# Helix swaps around an exposed tyrosine on a bacterial single-stranded DNA-binding protein

The most distinctive feature of this site is a tyrosine that stands on a strand with glycines nearby, offering a binder a broad aromatic face. It belongs to the single-stranded DNA-binding protein of Neisseria, a member of a family that protects exposed DNA strands. The binder is a 63-residue minibinder. Structures and binding effects alike are computed here, not measured.

Target sequence: MPYDNTLHLMGFLGSDPEGGYFNDGTAHAKLSLAVNEKRRGRNGEQIEHTEWFSILLREKSAEFAMQYLKKGNCVSVWGSIWSRHFTDKQGSERTLYEVRGNKVKFISAKQSEVSERDTGDGGAAAYLG

Starting binder sequence: SPRLDAQLRELERLAARGDADAANRLFRRMMRTASPSERRRVVNVQQRLWREFRRRRRRAAAQ

Folding the sequences together gives this model.
């Protein structure tokens, strides 16, 4: 049976990646990704909402994130969404959705207002993190 | 093992120089050839070096 479980998210890291190595040597990392969404309200006004995603990375993408990414970076993530089920301390069943990233791409250092500059300086805002 | 000891010293040198890509390549080679008992030692060294790298990066970001 055909199926698809793919997503692409682009947004800003809310914190430095957290990660390390499992005992078998596999690298792992977790990103906190803020995706800013805009929609139209009932009266036509523009409403902004930030959706937060927890991105789990492994292997080379985790190493890349741990070495090169930091709070404020804009990144694209490709992966899939998975549910995890667990029982909390009160005995209630909970479902948590997590994104398992298989590719991460650095887009820019930080989304800060910067003056427009000549070609070659267009990424200067990337250094203001 | 003398070979493992030499590889771990090289891993530390690469990390100290900030050559993370070379360090990670060496780490992966070591994990492919290490015995199960050696893997714990190799992972422990790599995790220590990673904690040091993060500490340096946090320090640099605070300036």
């Amino acid at each position: 049976m055909p199926y698809d479980n793919t997503l692409h998210l682009m947004g800003f890291l809310g914190s430095d990646p957290e990660g390390g190595y499992f005992n078998d040597g596999t690298a792992h990392a977790k990103l906190s990704l803020a995706v800013n969404e805009k929609r139209r309200g009932r009266n036509g006004e523009q409403i902004e909402h930030t959706e937060w995603f927890s991105i789990l990375l492994r292997e080379k993408s985790a190493e890349f994130a741990m070495q090169y990414l930091k709070k404020g970076n804009c990144v694209s993530v490709w992966g899939s969404i998975w549910s995890r089920h667990f029982t909390d301390k009160q005995g209630s069943e909970r479902t948590l959705y997590e994104v398992r990233g298989n590719k991460v791409k650095f887009i820019s250092a930080k989304q800060s207002e910067v003056s427009e500059r000549d070609t070659g300086d267009g990424g200067a805002a990337a250094y203001l993190g | 093992s003398p070979r493992l000891d030499a590889q771990l010293r090289e891993l530390e040198r690469l990390a100290a120089r900030g050559d993370a890509d070379a360090a990670n390549r060496l780490f992966r080679r070591m994990m492919r050839t290490a015995s199960p008992s050696e893997r714990r030692r190799v992972v422990n060294v790599q995790q220590r070096l990673w904690r040091e790298f993060r500490r340096r990066r946090r320090r640099a970001a605070a300036q």

The tyrosine is Tyr21 of the target. Beside it lie the target's Gly25 and a helix carrying Glu63, Met66 and Gln67. The starting binder meets this surface with two helices: Phe27 and Arg28 on helix 2 reach Tyr21 and Glu63, while Gln46, Gln47 and Trp50 on helix 3 gather around Tyr21. Each step below is compared with the current lead, the best design so far.

## Glutamine 47 to asparagine, tryptophan 50 to methionine

This double swap on helix 3 is predicted to be strongly beneficial, and it becomes the current lead. Gln47 and Asn47 both hydrogen-bond to the backbone of target Tyr21, but Asn47 also touches Gly20. Trp50 packs against Tyr21 and Met66; Met50 keeps only Met66. Binder Arg54 gains a hydrogen bond to the backbone of Gly19. Smaller side chains possibly let the helix settle closer, though the two swaps are not separated.

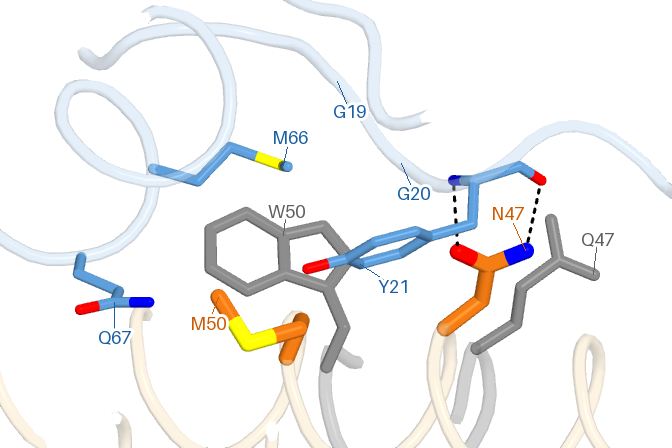
Binder swaps Gln47 to Asn and Trp50 to Met, with old side chains in gray, new ones in orange, and target Gly19, Gly20, Tyr21, Met66 and Gln67 in blue. These views use one predicted model apiece and draw its polar contacts as dashes; some don't hold up in repeat predictions, and the text doesn't count them.

## Methionine 31 to aspartate, arginine 57 to glutamine

Predicted to be strongly deleterious, this pair is dropped. In the lead, Met31 on helix 2 rests against target Asp24, and Arg57 on helix 3 hydrogen-bonds to the backbone of Gln67 and Tyr68, despite the like charge of nearby Lys70. The variant has no reliable predicted pose, so its new contacts cannot be read. One plausible factor is repulsion between Asp31 and target Asp24, but the loss of Arg57 may matter as much.

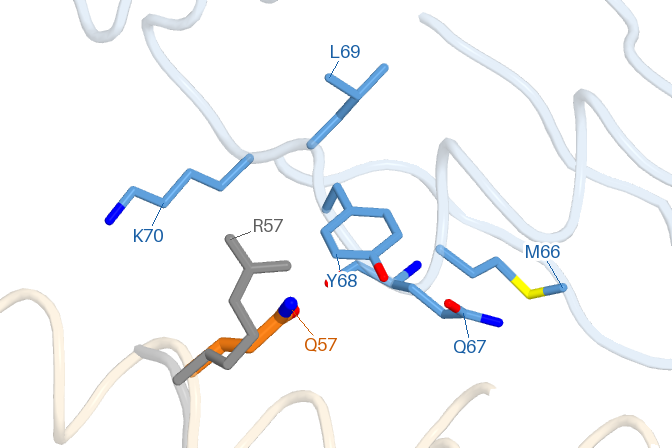
Binder Arg57 to Gln, laid onto the earlier design's pose, with target Met66, Gln67, Tyr68, Leu69 and Lys70.

## Phenylalanine 53 to tryptophan

On helix 3, this swap is predicted to be neutral, and the current lead stays. Phe53 packs on target Gln67, whereas Trp53 hydrogen-bonds to that residue's backbone. Gln46 and Met50 also pick up contacts with Tyr21. Both side chains are large and aromatic, which may be why the exchange changes so little.

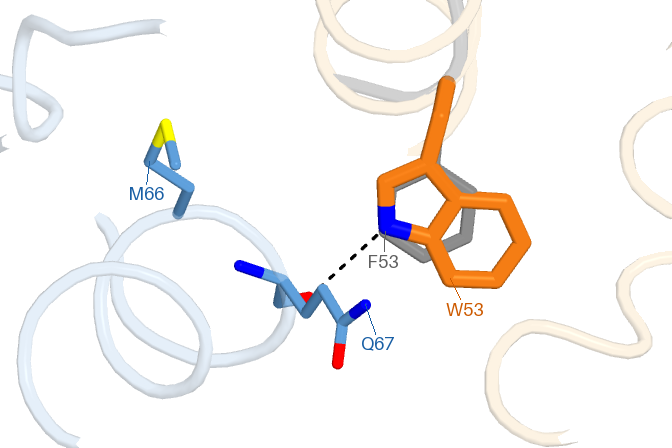
Binder Phe53 to Trp, beside target Met66 and Gln67.

## Aspartate 21 to serine

Here too the swap is predicted to be neutral, so Asp21 remains. Before and after, residue 21 on helix 2 makes only marginal contact with target Gln67 and Tyr68. Met50 loses its packing on Met66, without a visible penalty. A side chain at the rim probably has little influence, whether charged or merely polar.

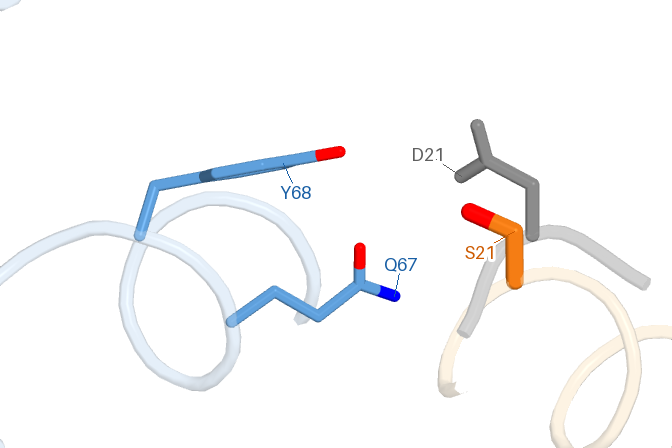
Binder Asp21 to Ser, near target Gln67 and Tyr68.

## Glutamine 46 to asparagine

Removing a single methylene group from this helix 3 side chain is predicted to be strongly deleterious, and Gln46 is kept. In the lead it lies against the ring of target Tyr21. No dependable pose emerges for the variant, but asparagine, with the same amide on a shorter chain, may simply fall short of the tyrosine.

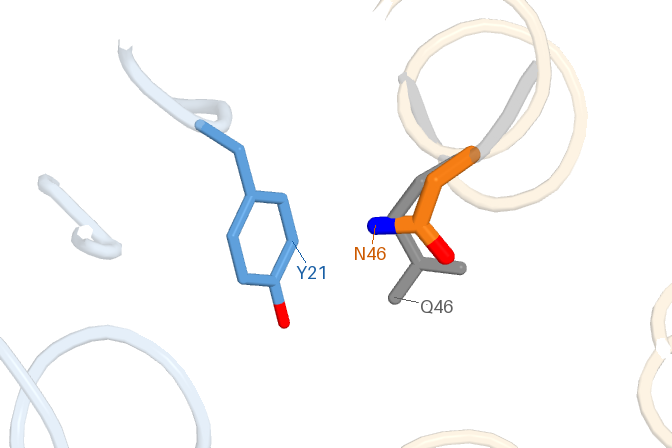
Binder Gln46 to Asn, laid onto the earlier design's pose, with target Tyr21.

## Phenylalanine 27 to isoleucine

A strongly deleterious effect is predicted for this swap on helix 2, and Phe27 stays. Its ring packs against target Tyr21 and Gly25. Isoleucine is just as hydrophobic in character but smaller and not aromatic, so it probably covers the tyrosine less well. The variant's own contacts are too uncertain to confirm this.

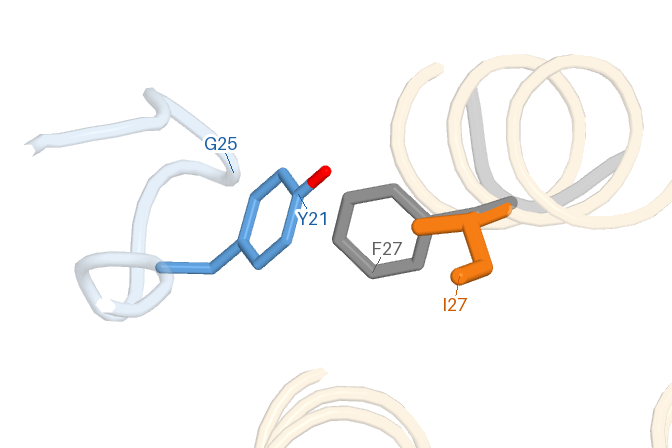
Binder Phe27 to Ile, laid onto the earlier design's pose, with target Tyr21 and Gly25.

## Arginine 28 to proline, arginine 54 to lysine

Together these swaps are predicted to be strongly deleterious, and neither is carried forward. Arg28, on helix 2, forms a salt bridge with target Glu63; Arg54, on helix 3, bonds to the backbone of Gly19 and packs on Met66. Proline has no charge to offer Glu63 and tends to disrupt helices, which makes it the likelier culprit. The pair leaves that unproven, and the variant's pose is not trustworthy.

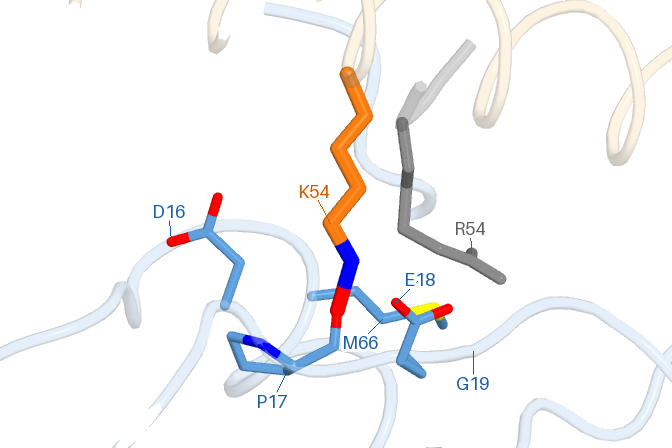
Binder Arg54 to Lys, with target Asp16, Pro17, Glu18, Gly19 and Met66.

## Glutamine 46 to asparagine, phenylalanine 53 to isoleucine

This pair is predicted to be strongly deleterious, leaving the current lead in place. Asn46 now only grazes target Tyr21, and Ile53 has no lasting contact where Phe53 packed on Gln67. Other contacts go as well: Phe27 with Gly25, Asn47 with the side of Tyr21, Arg57 with Tyr68. Since asparagine 46 alone is already predicted to be this harmful, the share due to isoleucine cannot be told.

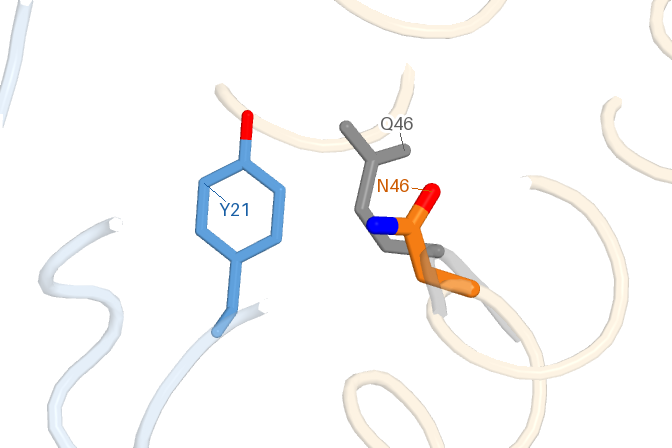
Binder Gln46 to Asn, with target Tyr21.

## Arginine 28 to histidine, methionine 31 to aspartate

Both swaps sit on helix 2, and their combination is predicted to be strongly deleterious; the lead keeps Arg28 and Met31. The arginine pairs with target Glu63, and the methionine packs on Asp24. Histidine is shorter and mostly uncharged near neutral pH, so it is probably a weaker partner for the glutamate. With no settled pose, the two effects stay entangled.

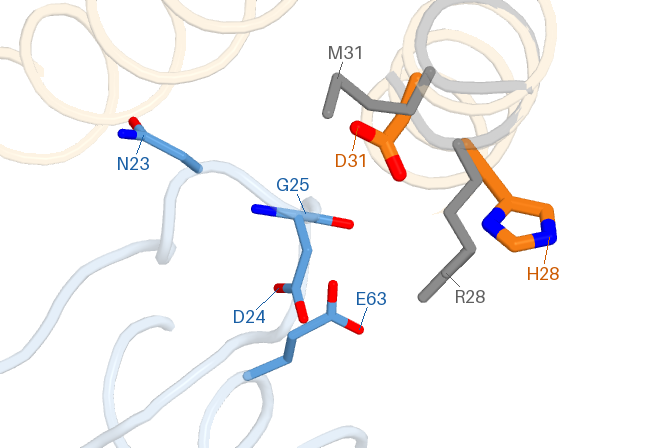
Binder Arg28 to His and Met31 to Asp, laid onto the earlier design's pose, with target Asn23, Asp24, Gly25 and Glu63.

## Phenylalanine 27 to tyrosine, arginine 39 to alanine, valine 43 to phenylalanine

The triple swap is predicted to be strongly deleterious and is set aside. Phe27 packs on target Tyr21 and Gly25, and Val43, on helix 3, nestles against Tyr21, Phe22 and Asn23; Arg39 hardly meets Asn23. Phenylalanine at 43 may be too bulky for the space valine fills. No firm pose supports that reading, and the swaps are not isolated.

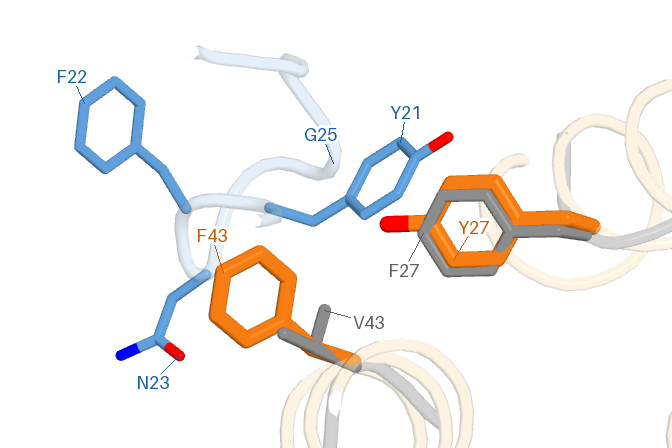
Binder Phe27 to Tyr and Val43 to Phe, laid onto the earlier design's pose, with target Tyr21, Phe22, Asn23 and Gly25.

## Phenylalanine 27 to methionine, arginine 54 to tryptophan

Once more the prediction is strongly deleterious, and the lead is unchanged. Met27 gives up the aromatic ring that meets target Tyr21, while Trp54 replaces an arginine bonded to the backbone of Gly19 and packed on Met66. Losing the ring at 27 is a reasonable suspect, but the bulk of Trp54 is another, and the pose is too unsure to choose.

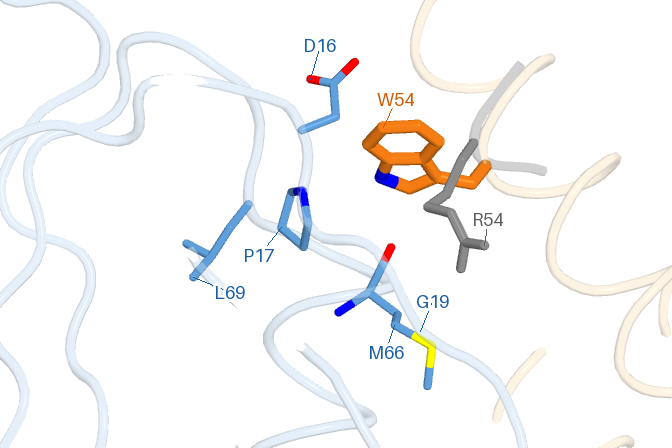
Binder Arg54 to Trp, with target Asp16, Pro17, Gly19, Met66 and Leu69.

## Arginine 54 to methionine

Made alone, this swap is predicted to be beneficial, and Met54 joins the current lead. It gives up arginine's hydrogen bond to the backbone of target Gly19 but keeps the packing on Met66. Gln46 gains a hydrogen bond to Tyr21, and Met50 now packs there too. An uncharged, flexible side chain probably suits the greasy Met66 better than a charged one.

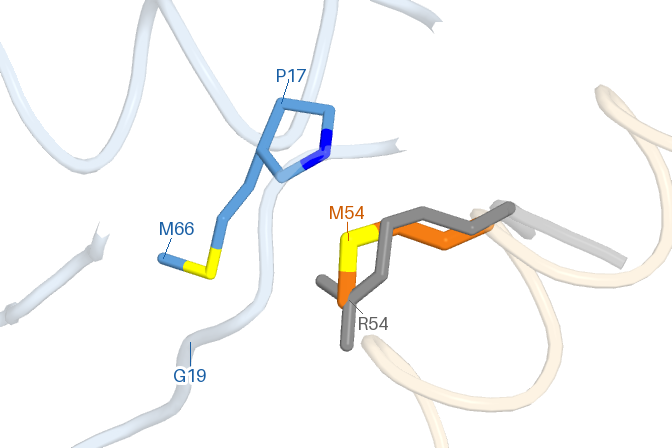
Binder Arg54 to Met, with target Pro17, Gly19 and Met66.

## Aspartate 21 to asparagine, methionine 31 to lysine, arginine 57 to serine

This combination is predicted to be strongly deleterious, and none of it is retained. Arg57 holds the backbone of target Gln67, Tyr68 and Leu69, a reach that short serine probably cannot match. Lysine 31 should, on charge alone, suit Asp24, so repulsion there does not explain the result. The variant lacks a credible pose, and the blame cannot be firmly assigned.

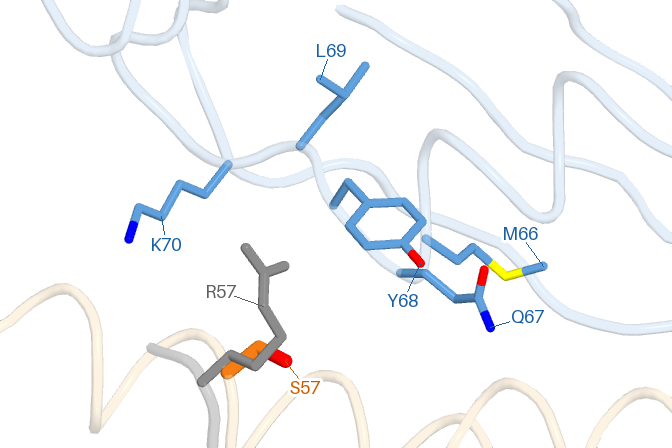
Binder Arg57 to Ser, laid onto the earlier design's pose, with target Met66, Gln67, Tyr68, Leu69 and Lys70.

## Asparagine 24 to isoleucine, arginine 39 to lysine, glutamine 46 to methionine

These three swaps are predicted to be beneficial, and all enter the current lead. On helix 2, Ile24 packs on target Gln67 as well as Glu63, which Asn24 already touched. Met46 loses glutamine's hydrogen bond to Tyr21 but still packs on it; Lys39, like Arg39, is marginal. Added hydrophobic surface at 24 and 46 is the likely reason, though the gain belongs to the set.

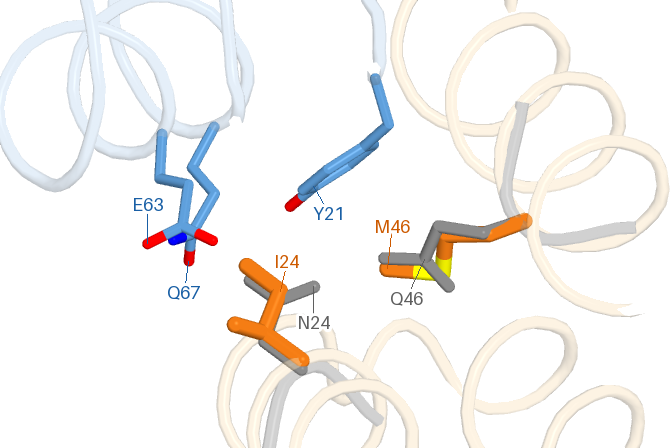
Binder Asn24 to Ile and Gln46 to Met, with target Tyr21, Glu63 and Gln67.

## Aspartate 21 to alanine, phenylalanine 27 to leucine, methionine 46 to arginine

The prediction for this triple is strongly deleterious, so the lead holds. Leu27 lacks the ring that packs on target Tyr21 and Gly25, and Arg46 puts a charge where Met46 lay against Tyr21. Either could weaken the grip on the tyrosine. The modelled pose is not secure enough to separate them.

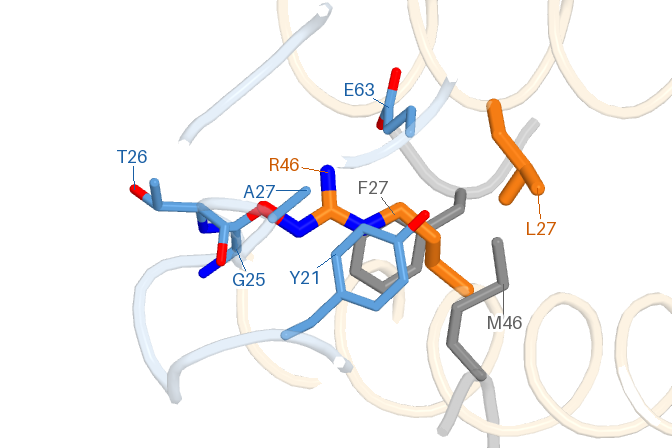
Binder Phe27 to Leu and Met46 to Arg, with target Tyr21, Gly25, Thr26, Ala27 and Glu63.

## Isoleucine 24 to leucine, phenylalanine 27 to tyrosine

On helix 2, this pair is predicted to be deleterious, though not severely, and is not adopted. Leu24 keeps target Glu63 but loses Gln67. Tyr27 still packs on Tyr21 and adds a hydrogen bond to the backbone of Gly25. That extra bond does not rescue the design; the added hydroxyl may carry a cost in a largely hydrophobic contact, but leucine may contribute too.

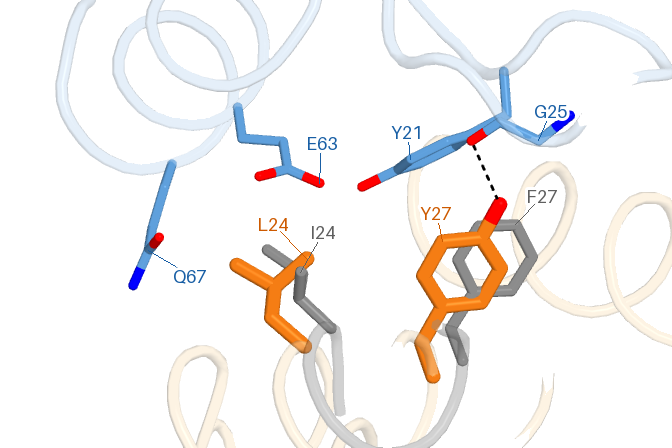
Binder Ile24 to Leu and Phe27 to Tyr, with target Tyr21, Gly25, Glu63 and Gln67.

## Methionine 31 to tyrosine, valine 43 to leucine, arginine 58 to methionine

This set is also predicted to be deleterious, and the lead remains as it was. Tyr31 gains a hydrogen bond to the backbone of target Asn23, and Leu43 reaches Phe22 in addition to Tyr21 and Asn23. Against that, Met58 loses arginine's salt bridge with Asp16, and Phe27 leaves Gly25. The lost charge pairing is a plausible cause, not an isolated one.

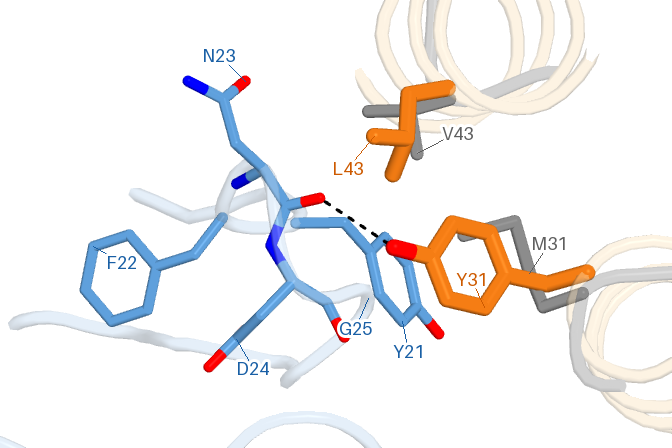
Binder Met31 to Tyr and Val43 to Leu, with target Tyr21, Phe22, Asn23, Asp24 and Gly25.

## Asparagine 47 to glutamine, methionine 50 to tryptophan

Restoring the starting residues at both positions is predicted to be strongly deleterious, so Asn47 and Met50 stay. Gln47 gains a hydrogen bond to target Asn23, and Trp50 spreads over Tyr21, Met66 and Gln67. Yet Val43 leaves Tyr21, and Arg57 lets go of Tyr68. The bulkier pair perhaps displaces its neighbours; the local contacts alone do not explain so large a loss.

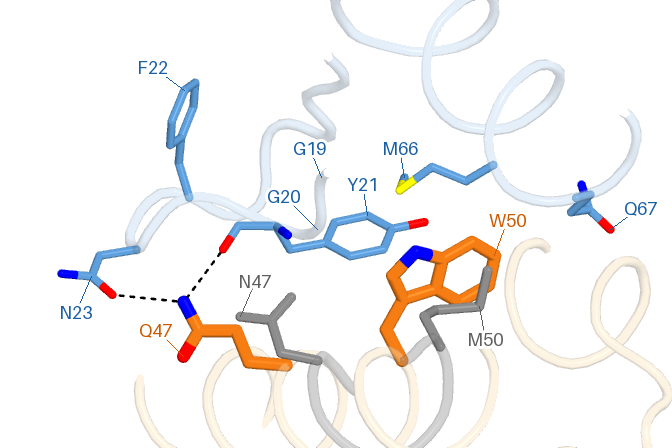
Binder Asn47 to Gln and Met50 to Trp, with target Gly19, Gly20, Tyr21, Phe22, Asn23, Met66 and Gln67.

## The final design

The overall best is the lead carrying Ile24, Lys39, Met46, Asn47, Met50 and Met54. It is predicted to be strongly beneficial relative to the starting design, with a confidently modelled interface.

Final binder sequence: SPRLDAQLRELERLAARGDADAAIRLFRRMMRTASPSEKRRVVNVMNRLMREFMRRRRRAAAQ

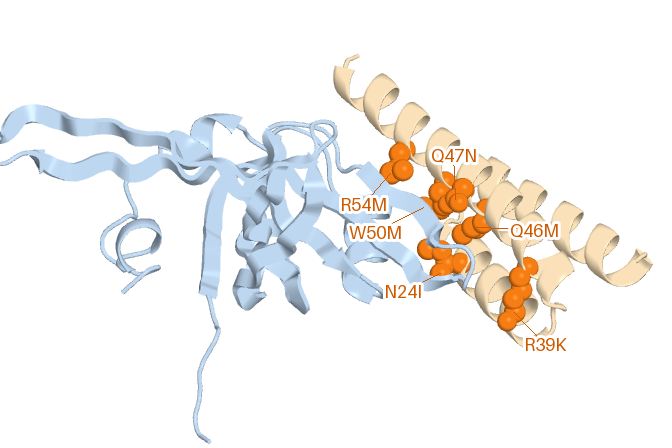
The whole final complex, with the target in pale blue, the binder in pale orange, and the side chains that differ from the start as orange spheres.

## What this target wants from a binder

The predictions favor a binder that surrounds target Tyr21 with close, mostly uncharged side chains. Position 27 calls for phenylalanine: isoleucine fails alone, and no combination with tyrosine, methionine or leucine improves the design. Position 46 needs enough length to reach the tyrosine. Asparagine is too short by this account, glutamine serves, and methionine belongs to a beneficial set. Asparagine 47 and methionine 50 are favored as a pair over glutamine and tryptophan, in both directions of exchange.

Along the target's helix, methionine 54 is the clearest choice, favored over arginine by a single swap beside Met66. Isoleucine 24 is promising against Glu63 and Gln67, though never tested alone. At position 53, phenylalanine and tryptophan are interchangeable.

Charge seems useful where it has a partner: Arg28 with target Glu63, Arg58 with Asp16, and Arg57 with the backbone from Gln67 to Leu69. Every set that replaces one of them is predicted to be deleterious, but none isolates the arginine. The same caution covers Met31 and Val43, which are best left alone for now. Position 21 tolerates serine and offers little leverage. Above all, the predictions advise against shortening the side chain at 46 or giving up the aromatic ring at 27, and they show that extra contacts do not by themselves make a better design.